# Side-Chain Substitutions in an Antibody Fv Against an Amycolatopsis Protein

The target is a carboxypeptidase regulatory-like domain-containing protein from Amycolatopsis.

Target sequence: MLFALEPADPDIEVLKACGYREPAVARGDERTRSITFEGASRTVVLTVTPTSGGLVRVDGWLTPPAALPVELRTPDGPVATSSDERGRFAFDQVGRGTVQLVVRDNGTTLTPSIVV

Starting Fv, numbered sequentially along each chain: VH: EVQLQQSGPELVKPGASVKISCKASGYDFIMYIMNWVKQSPEKSLEWIGEMLPIADYVTYNQNFKAKATLTVDQSSSTAYMQLKSLTSEDSAVYYCARSAFGGAFYYYDALDVWGTGTTVTVSS VL: DIQMTQSPASLSASVGATVTITCRTSENIKDKLAWYQQRQGKSPQLLVYAARNLADGVPSRFSGSGSGTQYSLKINSLQSEDVARYYCQHVYSIPTTFGGGTQLEIK

A model of the two together, with the target as the first chain:
Amino acid sequence: MLFALEPADPDIEVLKACGYREPAVARGDERTRSITFEGASRTVVLTVTPTSGGLVRVDGWLTPPAALPVELRTPDGPVATSSDERGRFAFDQVGRGTVQLVVRDNGTTLTPSIVV
Amino acid sequence: EVQLQQSGPELVKPGASVKISCKASGYDFIMYIMNWVKQSPEKSLEWIGEMLPIADYVTYNQNFKAKATLTVDQSSSTAYMQLKSLTSEDSAVYYCARSAFGGAFYYYDALDVWGTGTTVTVSS
Amino acid sequence: DIQMTQSPASLSASVGATVTITCRTSENIKDKLAWYQQRQGKSPQLLVYAARNLADGVPSRFSGSGSGTQYSLKINSLQSEDVARYYCQHVYSIPTTFGGGTQLEIK
Repeated sequence: MLFALEPADPDIEVLKACGYREPAVARGDERTRSITFEGASRTVVLTVTPTSGGLVRVDGWLTPPAALPVELRTPDGPVATSSDERGRFAFDQVGRGTVQLVVRDNGTTLTPSIVV
Repeated sequence: EVQLQQSGPELVKPGASVKISCKASGYDFIMYIMNWVKQSPEKSLEWIGEMLPIADYVTYNQNFKAKATLTVDQSSSTAYMQLKSLTSEDSAVYYCARSAFGGAFYYYDALDVWGTGTTVTVSS
Repeated sequence: DIQMTQSPASLSASVGATVTITCRTSENIKDKLAWYQQRQGKSPQLLVYAARNLADGVPSRFSGSGSGTQYSLKINSLQSEDVARYYCQHVYSIPTTFGGGTQLEIK
């Protein structure tokens, strides 16, 4: 199989999940989760916070910090924003389901999919 | 109740080093950013840097890169700042201060809880 | 670095007065501004974040306003416990920087 013998696309980096944290249950059954993803050049931390209406908010931090285009692939379609100069970004009112973060910086950095 | 308890005052000689501790309680230590701030009599407040324990990542104010080293001990929920090659210019009160990482918008990057302060006096 | 020019440097007012402290920034910080209160001999405490939102437990006589490069902290119905030094801070970029502070006194 020629595909199996070819190198991975050098312009795409897939991060690896390396940490998961769920703090103690807040009053009213609210929970924020944190997932850390690492790769050769970047670490990304996402937090997922339940909001009203069965939705979530996804916050993120890019390290090293940079202002970059970021996209969250969701079951309802992609949502785009940018990180700020401190590497922070957020997506409000995200529907439940499987999501994937895409960071664009001269190449493409992907997280694994996570369920929110 | 969230608390940041800092180590006591330090009287040190020029050229020495000092390591200040900041023990956190009442919250999940690695889920928040730990900042350090210098307060000098003439210069107001200066941000030294931030440590994100969950990613083991430090961002420094360039003016402090050669002076300060920020570390954490996750098992004791304690942040540390080491200051080296001390001069009289380093005499100040030093604070640790927490900022939120993600979650609710309310405190994003603002310093919502401050430590008790550590006075460092560099004498001749 | 973003310059933060805080004015006035000191301020004296009577109990019950309304006072305003201003913070000008050298570039647009997109509402990423915080205000702190520091009473004599104490650590600073967060008053306002994101330019206009009160931190938990802060009396409603405090308010933040402004946008772009100009921001204000307003204290209505000044009380004796409001004697403190007040600082603005931008949290927009690295490094974050503080204003020089405003000392508030009761006359």

All structures and binding effects are computed rather than measured, and may be mistaken.

## 1. Heavy-chain 33, 57 and 101

The first round changes heavy-chain isoleucine 33 to tryptophan, tyrosine 57 to threonine and phenylalanine 101 to tryptophan. Ile33 lies against target Trp61, Tyr57 against Thr63 and Pro65, and Phe101 across Val45, Thr47, Gly60 and Trp61. The modeled complex suggests that these substitutions greatly loosen binding relative to the parent sequence. The variant cannot be placed reliably; two larger rings may crowd target Trp61.

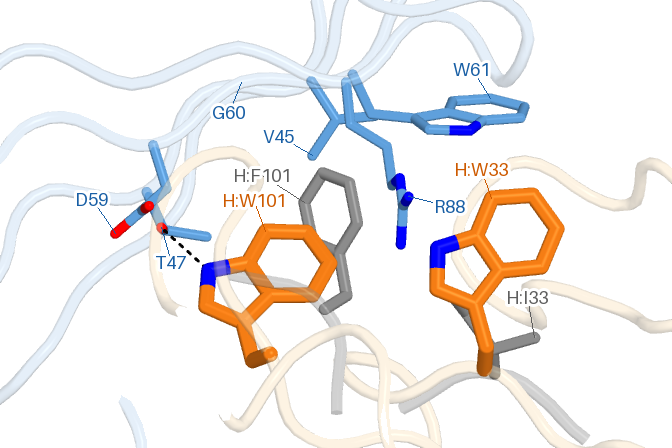
Heavy-chain phenylalanine 101 and isoleucine 33 (gray) to tryptophan (orange), with target residues including Thr47 and Trp61 (blue). Dashes in these pictures mark polar contacts in a single prediction; some don't hold up in repeat predictions, and the text doesn't count them.

## 2. Heavy-chain 103 and light-chain 94

Heavy-chain glycine 103, whose backbone hydrogen-bonds to target Asp59, changes to valine, and light-chain isoleucine 94, resting on target Pro65 and Arg86, to aspartate. The predicted effect is a tighter hold, and both substitutions enter the parent sequence. Asp94 forms a salt bridge with Arg86, whereas Val103 makes no lasting contact. The new charge pair is the likelier explanation, although neither substitution is tested alone.

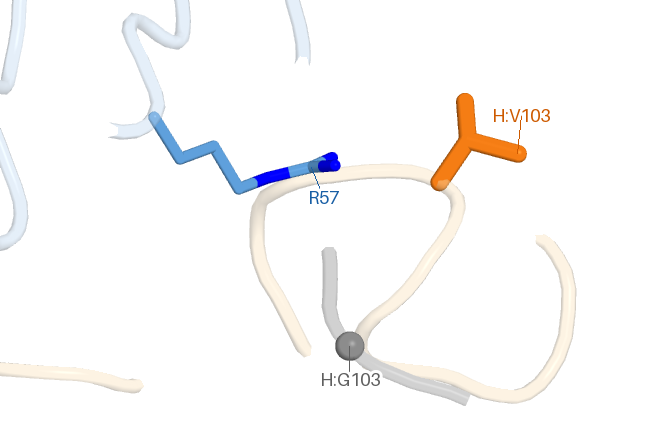
Heavy-chain glycine 103 to valine near target Arg57, with the old binder superimposed on the new pose.

## 3. Heavy-chain 28 and 101

Heavy-chain aspartate 28, now without a stable target contact, changes to threonine, and phenylalanine 101, covering target Thr47, Asp59, Gly60 and Trp61, to tyrosine. Adding these substitutions should make binding much weaker. No dependable complex emerges. Tyrosine adds only a hydroxyl, which may find neither room nor a partner against these strands.

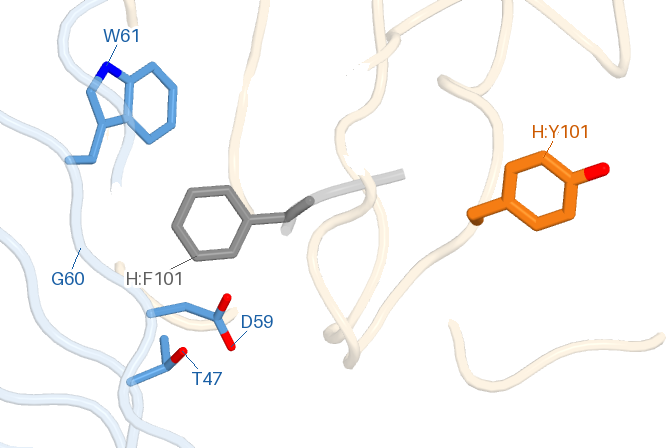
Heavy-chain phenylalanine 101 to tyrosine, overlaid on the parent pose, with target Thr47, Asp59, Gly60 and Trp61.

## 4. Heavy-chain 55 and light-chain 93

Heavy-chain alanine 55, grazing target Arg21, Ser34 and Val45, changes to isoleucine, and light-chain serine 93, grazing Glu85 and Arg86, to leucine. The model suggests that the pair loosens binding. Ile55 reaches target Thr36 and Val45, and heavy-chain Met31 gains Thr47, but Leu93 only brushes Glu85 and heavy-chain Glu50 leaves Trp61. Peripheral packing may come at the expense of central packing.

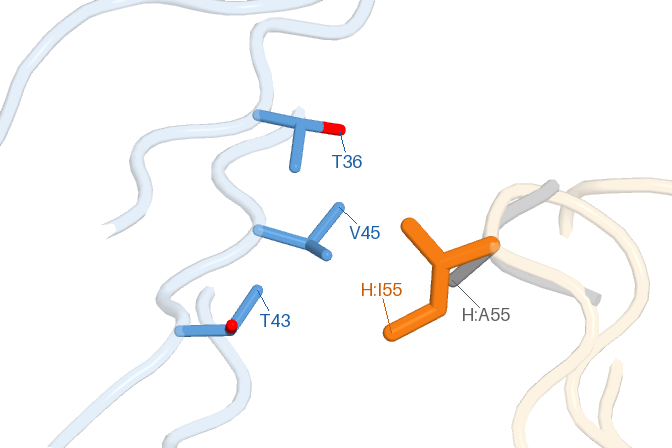
Heavy-chain alanine 55 to isoleucine near target Thr36, Thr43 and Val45, with the old binder on the new pose.

## 5. Heavy-chain 59 and 109

Heavy-chain threonine 59, at the edge of target Trp61, changes to leucine, and aspartate 109, salt-bridged to target Arg86 and Arg88, to isoleucine. The computed hold is far looser. The binding mode becomes uncertain, plausibly because a branched hydrocarbon offers the arginines no polar partner.

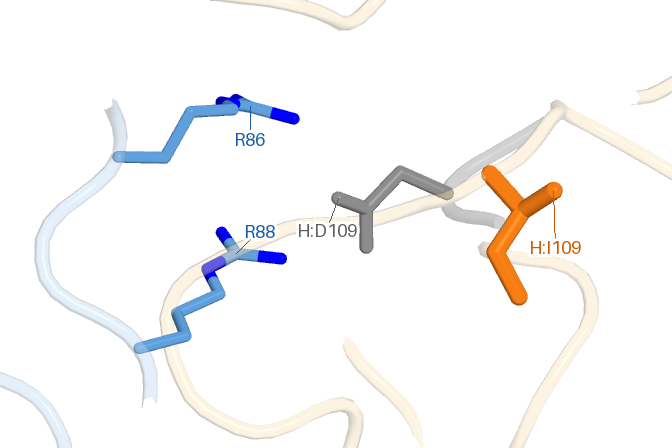
Heavy-chain aspartate 109 to isoleucine, overlaid on the parent pose, with target Arg86 and Arg88.

## 6. Heavy-chain 30 and 101

Heavy-chain isoleucine 30, resting on target Pro23, changes to lysine, and phenylalanine 101, over target Thr47 and Asp59 through Trp61, again to tyrosine. Together they are expected to weaken binding sharply. The Fv has no settled placement. The recurrence casts suspicion on Tyr101, though losing the hydrophobic contact with Pro23 could also matter.

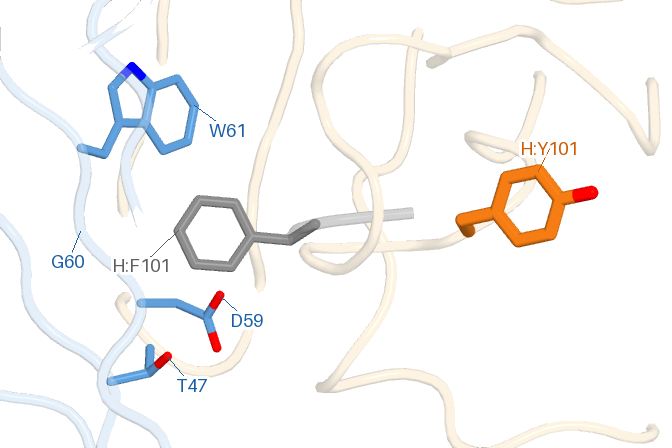
Heavy-chain phenylalanine 101 to tyrosine on the parent pose, beside target Thr47, Asp59, Gly60 and Trp61.

## 7. Light-chain 30 and 94

Light-chain lysine 30, which lacks a persistent partner, changes to histidine, and aspartate 94, paired with target Arg86, to glutamine. Modeling suggests that this greatly loosens binding. The new contacts are unresolved. Glutamine cannot keep the salt bridge, but the starting design docks with uncharged Ile94, so charge may be only part of the explanation.

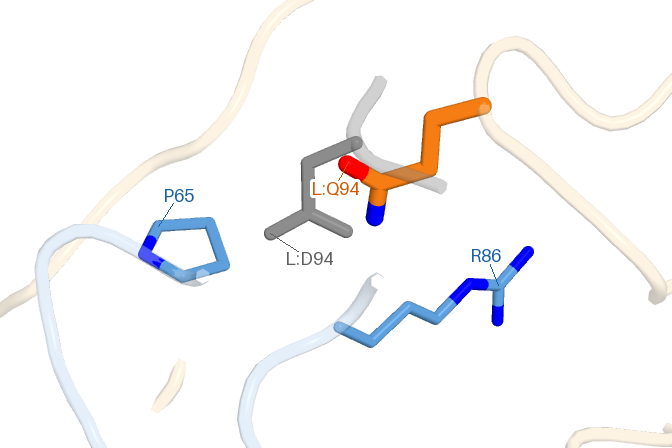
Light-chain aspartate 94 to glutamine, with target Pro65 and Arg86.

## 8. Heavy-chain 59 and 109, light-chain 91

Heavy-chain threonine 59 changes to valine, heavy-chain aspartate 109 to arginine and light-chain valine 91 to threonine. Asp109 bridges target Arg86 and Arg88, while Thr59 skims Trp61 and Val91 skims Arg86. The predicted hold is much looser. No trustworthy arrangement results, and repulsion between Arg109 and the target arginines is a likely contributor.

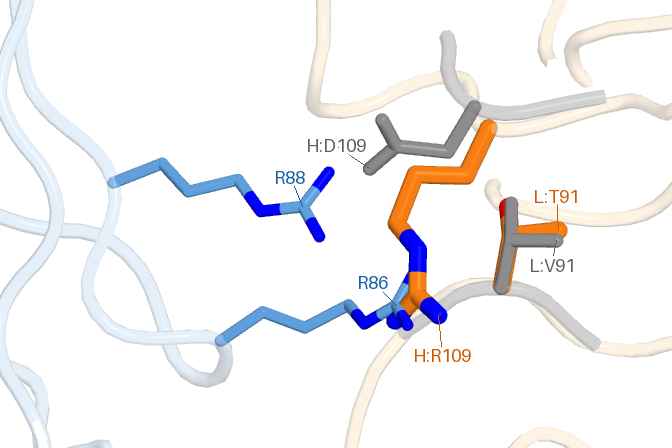
Heavy-chain aspartate 109 to arginine and light-chain valine 91 to threonine on the parent pose, with target Arg86 and Arg88.

## 9. Heavy-chain 50 and light-chain 96

Heavy-chain glutamate 50, which contacts target Trp61 and pairs with Arg86 and Arg88, changes to valine, and light-chain threonine 96, just reaching Arg86, to tryptophan. Adding both should make binding far weaker. The docking is indeterminate; presumably the arginines lose a countercharge while a bulky indole intrudes beside Arg86.

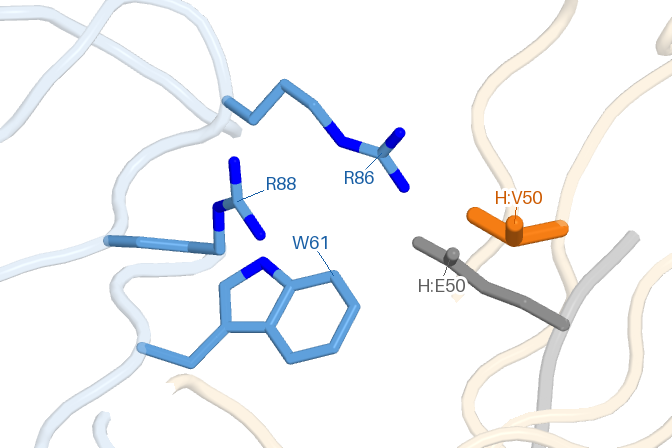
Heavy-chain glutamate 50 to valine, with target Trp61, Arg86 and Arg88.

## 10. Heavy-chain 102 and light-chain 93

Heavy-chain glycine 102, lightly touching target Asp59, changes to tyrosine, and light-chain serine 93, bordering Glu85 and Arg86, to phenylalanine. The model suggests much looser binding than for the parent sequence. It yields no reliable geometry, perhaps because two aromatic rings replacing small residues disturb the binder's loops.

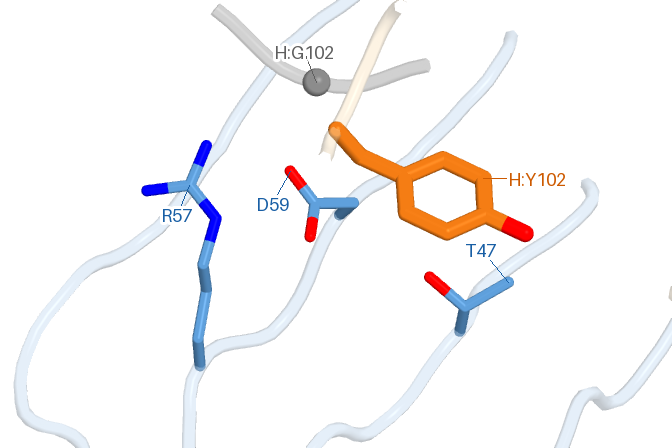
Heavy-chain glycine 102 to tyrosine on the parent pose, with target Thr47, Arg57 and Asp59.

## 11. Heavy-chain 52, 57 and 104

This round changes heavy-chain leucine 52 to isoleucine, tyrosine 57 to threonine and alanine 104 to serine. Leu52 meets target Trp61, Ala104 grazes target Arg57, and Tyr57 spans Thr43, Val45, Trp61 and Thr63, hydrogen-bonding to the last. The computed hold is far looser. The complex is poorly defined, and threonine is probably too short to replace the ring.

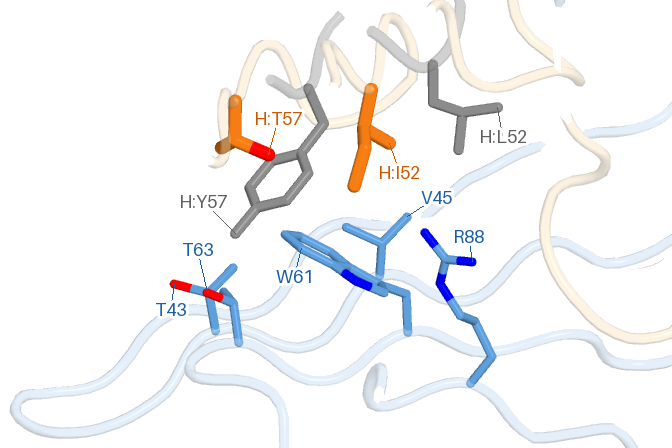
Heavy-chain tyrosine 57 to threonine and leucine 52 to isoleucine, with target Val45, Trp61 and Thr63.

## 12. Heavy-chain 50 and 102

Heavy-chain glutamate 50, the partner of target Trp61, Arg86 and Arg88, changes to isoleucine, and glycine 102, beside target Asp59, to tyrosine. These substitutions should make binding weaker. Ile50 keeps the Trp61 contact but forfeits the salt bridges, while Tyr102 settles against Asp59 and heavy-chain Val103 against Arg88. The added packing apparently cannot replace the charge pairing. Tyr102 is accommodated here, so it may not alone explain round 10.

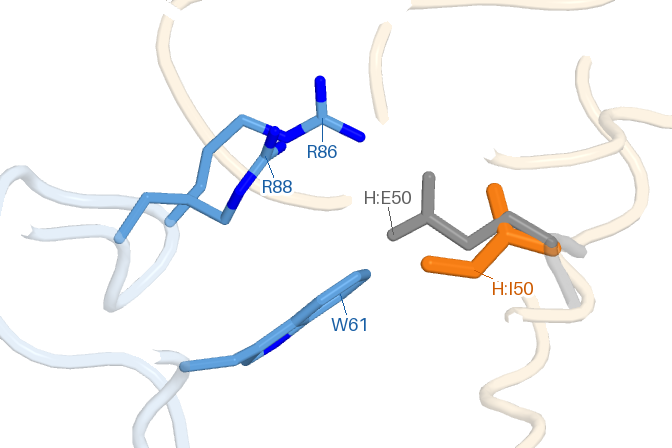
Heavy-chain glutamate 50 to isoleucine, with target Trp61, Arg86 and Arg88.

## 13. Heavy-chain 33 and 101, light-chain 93

Heavy-chain isoleucine 33 changes to lysine, heavy-chain phenylalanine 101 to aspartate and light-chain serine 93 to aspartate. Ile33 and Phe101 both engage target Trp61, and Ser93 borders Glu85 and Arg86. The modeled complex suggests that binding loosens.

The Fv shifts: Asp101 has no consistent partner, Lys33 keeps Trp61 but approaches the like-charged Arg86, and heavy-chain Glu50 loses Trp61 and Arg88. Light-chain Asp93 now meets target Glu85, and heavy-chain Asp28, Phe105 and Tyr106 reach target Pro23, Arg88 and Arg57, respectively. These gains seem insufficient to offset placing charges in a hydrophobic cluster.

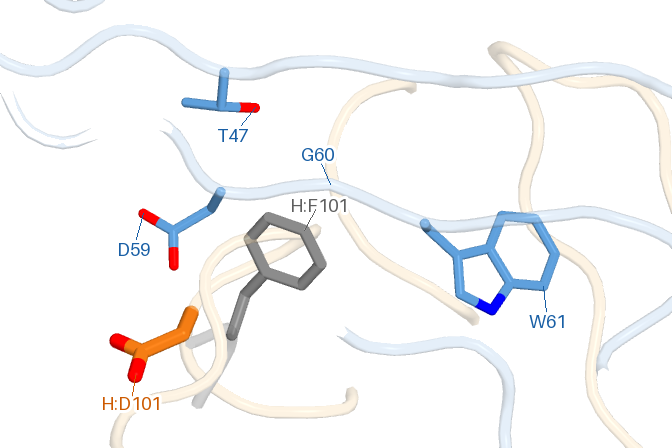
Heavy-chain phenylalanine 101 to aspartate, with target Thr47, Asp59, Gly60 and Trp61.

## 14. Light-chain 91 and 92

Light-chain valine 91, in marginal contact with target Arg86, changes to isoleucine, and tyrosine 92, which lies against and hydrogen-bonds to target Glu85, to glycine. The predicted hold is much looser. No clear binding mode remains. Glycine removes the side chain facing Glu85 and may also make the loop too flexible.

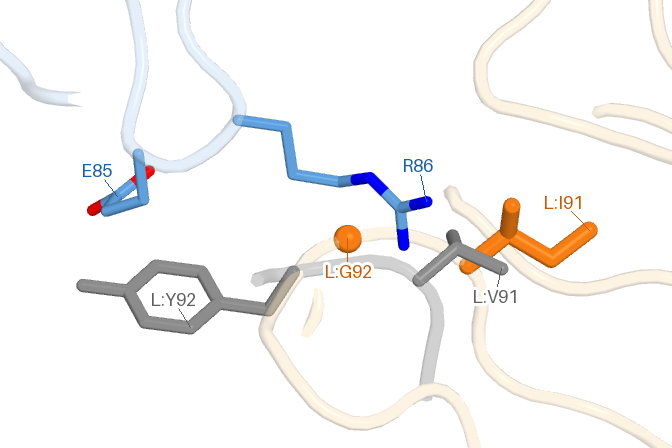
Light-chain tyrosine 92 to glycine and valine 91 to isoleucine, with target Glu85 and Arg86.

## 15. Heavy-chain 57 and 109, light-chain 96

Heavy-chain tyrosine 57 changes to histidine, heavy-chain aspartate 109 to asparagine and light-chain threonine 96 to leucine. Tyr57 covers target Thr43, Val45, Trp61 and Thr63, Asp109 bridges Arg86 and Arg88, and Thr96 grazes Arg86. Adding these substitutions should make binding tighter, and all three enter the parent sequence.

His57 retains Val45, Trp61 and Thr63 without the hydrogen bond, Asn109 only brushes the arginines, and Leu96 presses against Arg86. Heavy-chain Ala55 and Thr59 gain target Val45 and Trp61, respectively, and light-chain Asp94 gains Pro65. A closer overall fit may outweigh the lost salt bridges, though no single substitution can be credited.

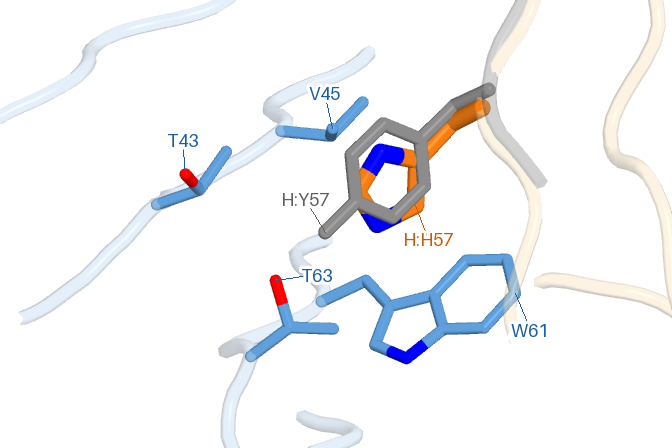
Heavy-chain tyrosine 57 to histidine, with target Thr43, Val45, Trp61 and Thr63.

## 16. Heavy-chain 57, light-chain 30 and 96

Heavy-chain histidine 57 changes to leucine, light-chain lysine 30 to asparagine and light-chain leucine 96 to glutamine. His57 contacts target Val45, Trp61 and Thr63, Lys30 now pairs with Glu85, and Leu96 lies against Arg86. The model suggests that binding loosens greatly. The variant's placement is unreliable, possibly because a ring, a charge and a nonpolar contact disappear together.

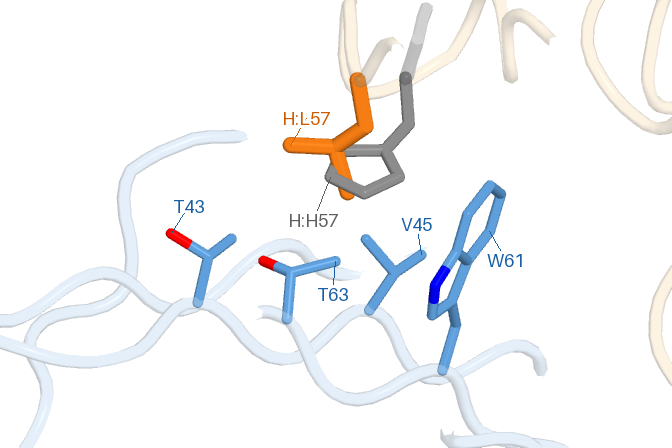
Heavy-chain histidine 57 to leucine, with target Thr43, Val45, Trp61 and Thr63.

## What the predictions favor

The best design comes from round 15 and is predicted to bind far better than the start. It carries heavy-chain His57, Val103 and Asn109 with light-chain Asp94 and Leu96.

Final sequence: VH: EVQLQQSGPELVKPGASVKISCKASGYDFIMYIMNWVKQSPEKSLEWIGEMLPIADHVTYNQNFKAKATLTVDQSSSTAYMQLKSLTSEDSAVYYCARSAFGVAFYYYNALDVWGTGTTVTVSS VL: DIQMTQSPASLSASVGATVTITCRTSENIKDKLAWYQQRQGKSPQLLVYAARNLADGVPSRFSGSGSGTQYSLKINSLQSEDVARYYCQHVYSDPLTFGGGTQLEIK

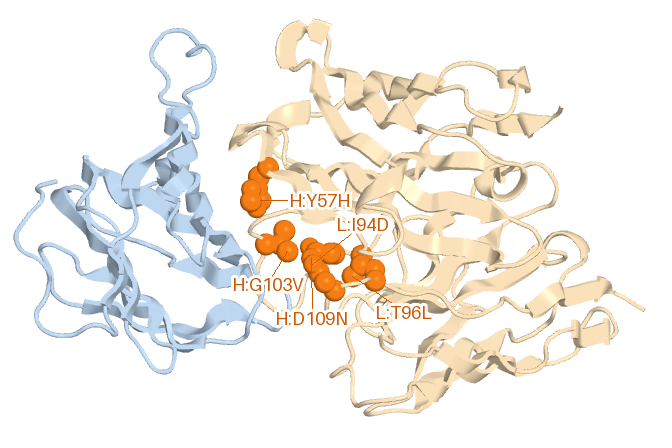
The final complex, with the target pale blue, the binder pale orange and side chains differing from the start as orange spheres.

The predictions favor a close-fitting cluster around target Trp61: aliphatic side chains at heavy-chain 33 and 52, a histidine or tyrosine ring at 57, and phenylalanine at 101. Heavy-chain Ile30 and Ile54 extend the packing to target Pro23.

They also favor complementary charges. Heavy-chain Glu50 pairs with target Arg86 and Arg88, and heavy-chain Asp56 with Arg21; light-chain Asp94, Lys30 and Lys32 pair with Arg86, Glu85 and Asp84, respectively. Light-chain Tyr92 and Leu96 pack against this same target loop, and heavy-chain 109 accepts aspartate or neutral asparagine.

Disfavored variants replace heavy-chain Phe101, make heavy-chain 50 hydrophobic, put isoleucine or arginine at heavy-chain 109, remove the ring at heavy-chain 57 or light-chain 92, or enlarge light-chain 93. Because every round combines substitutions, these preferences remain inferences about individual positions.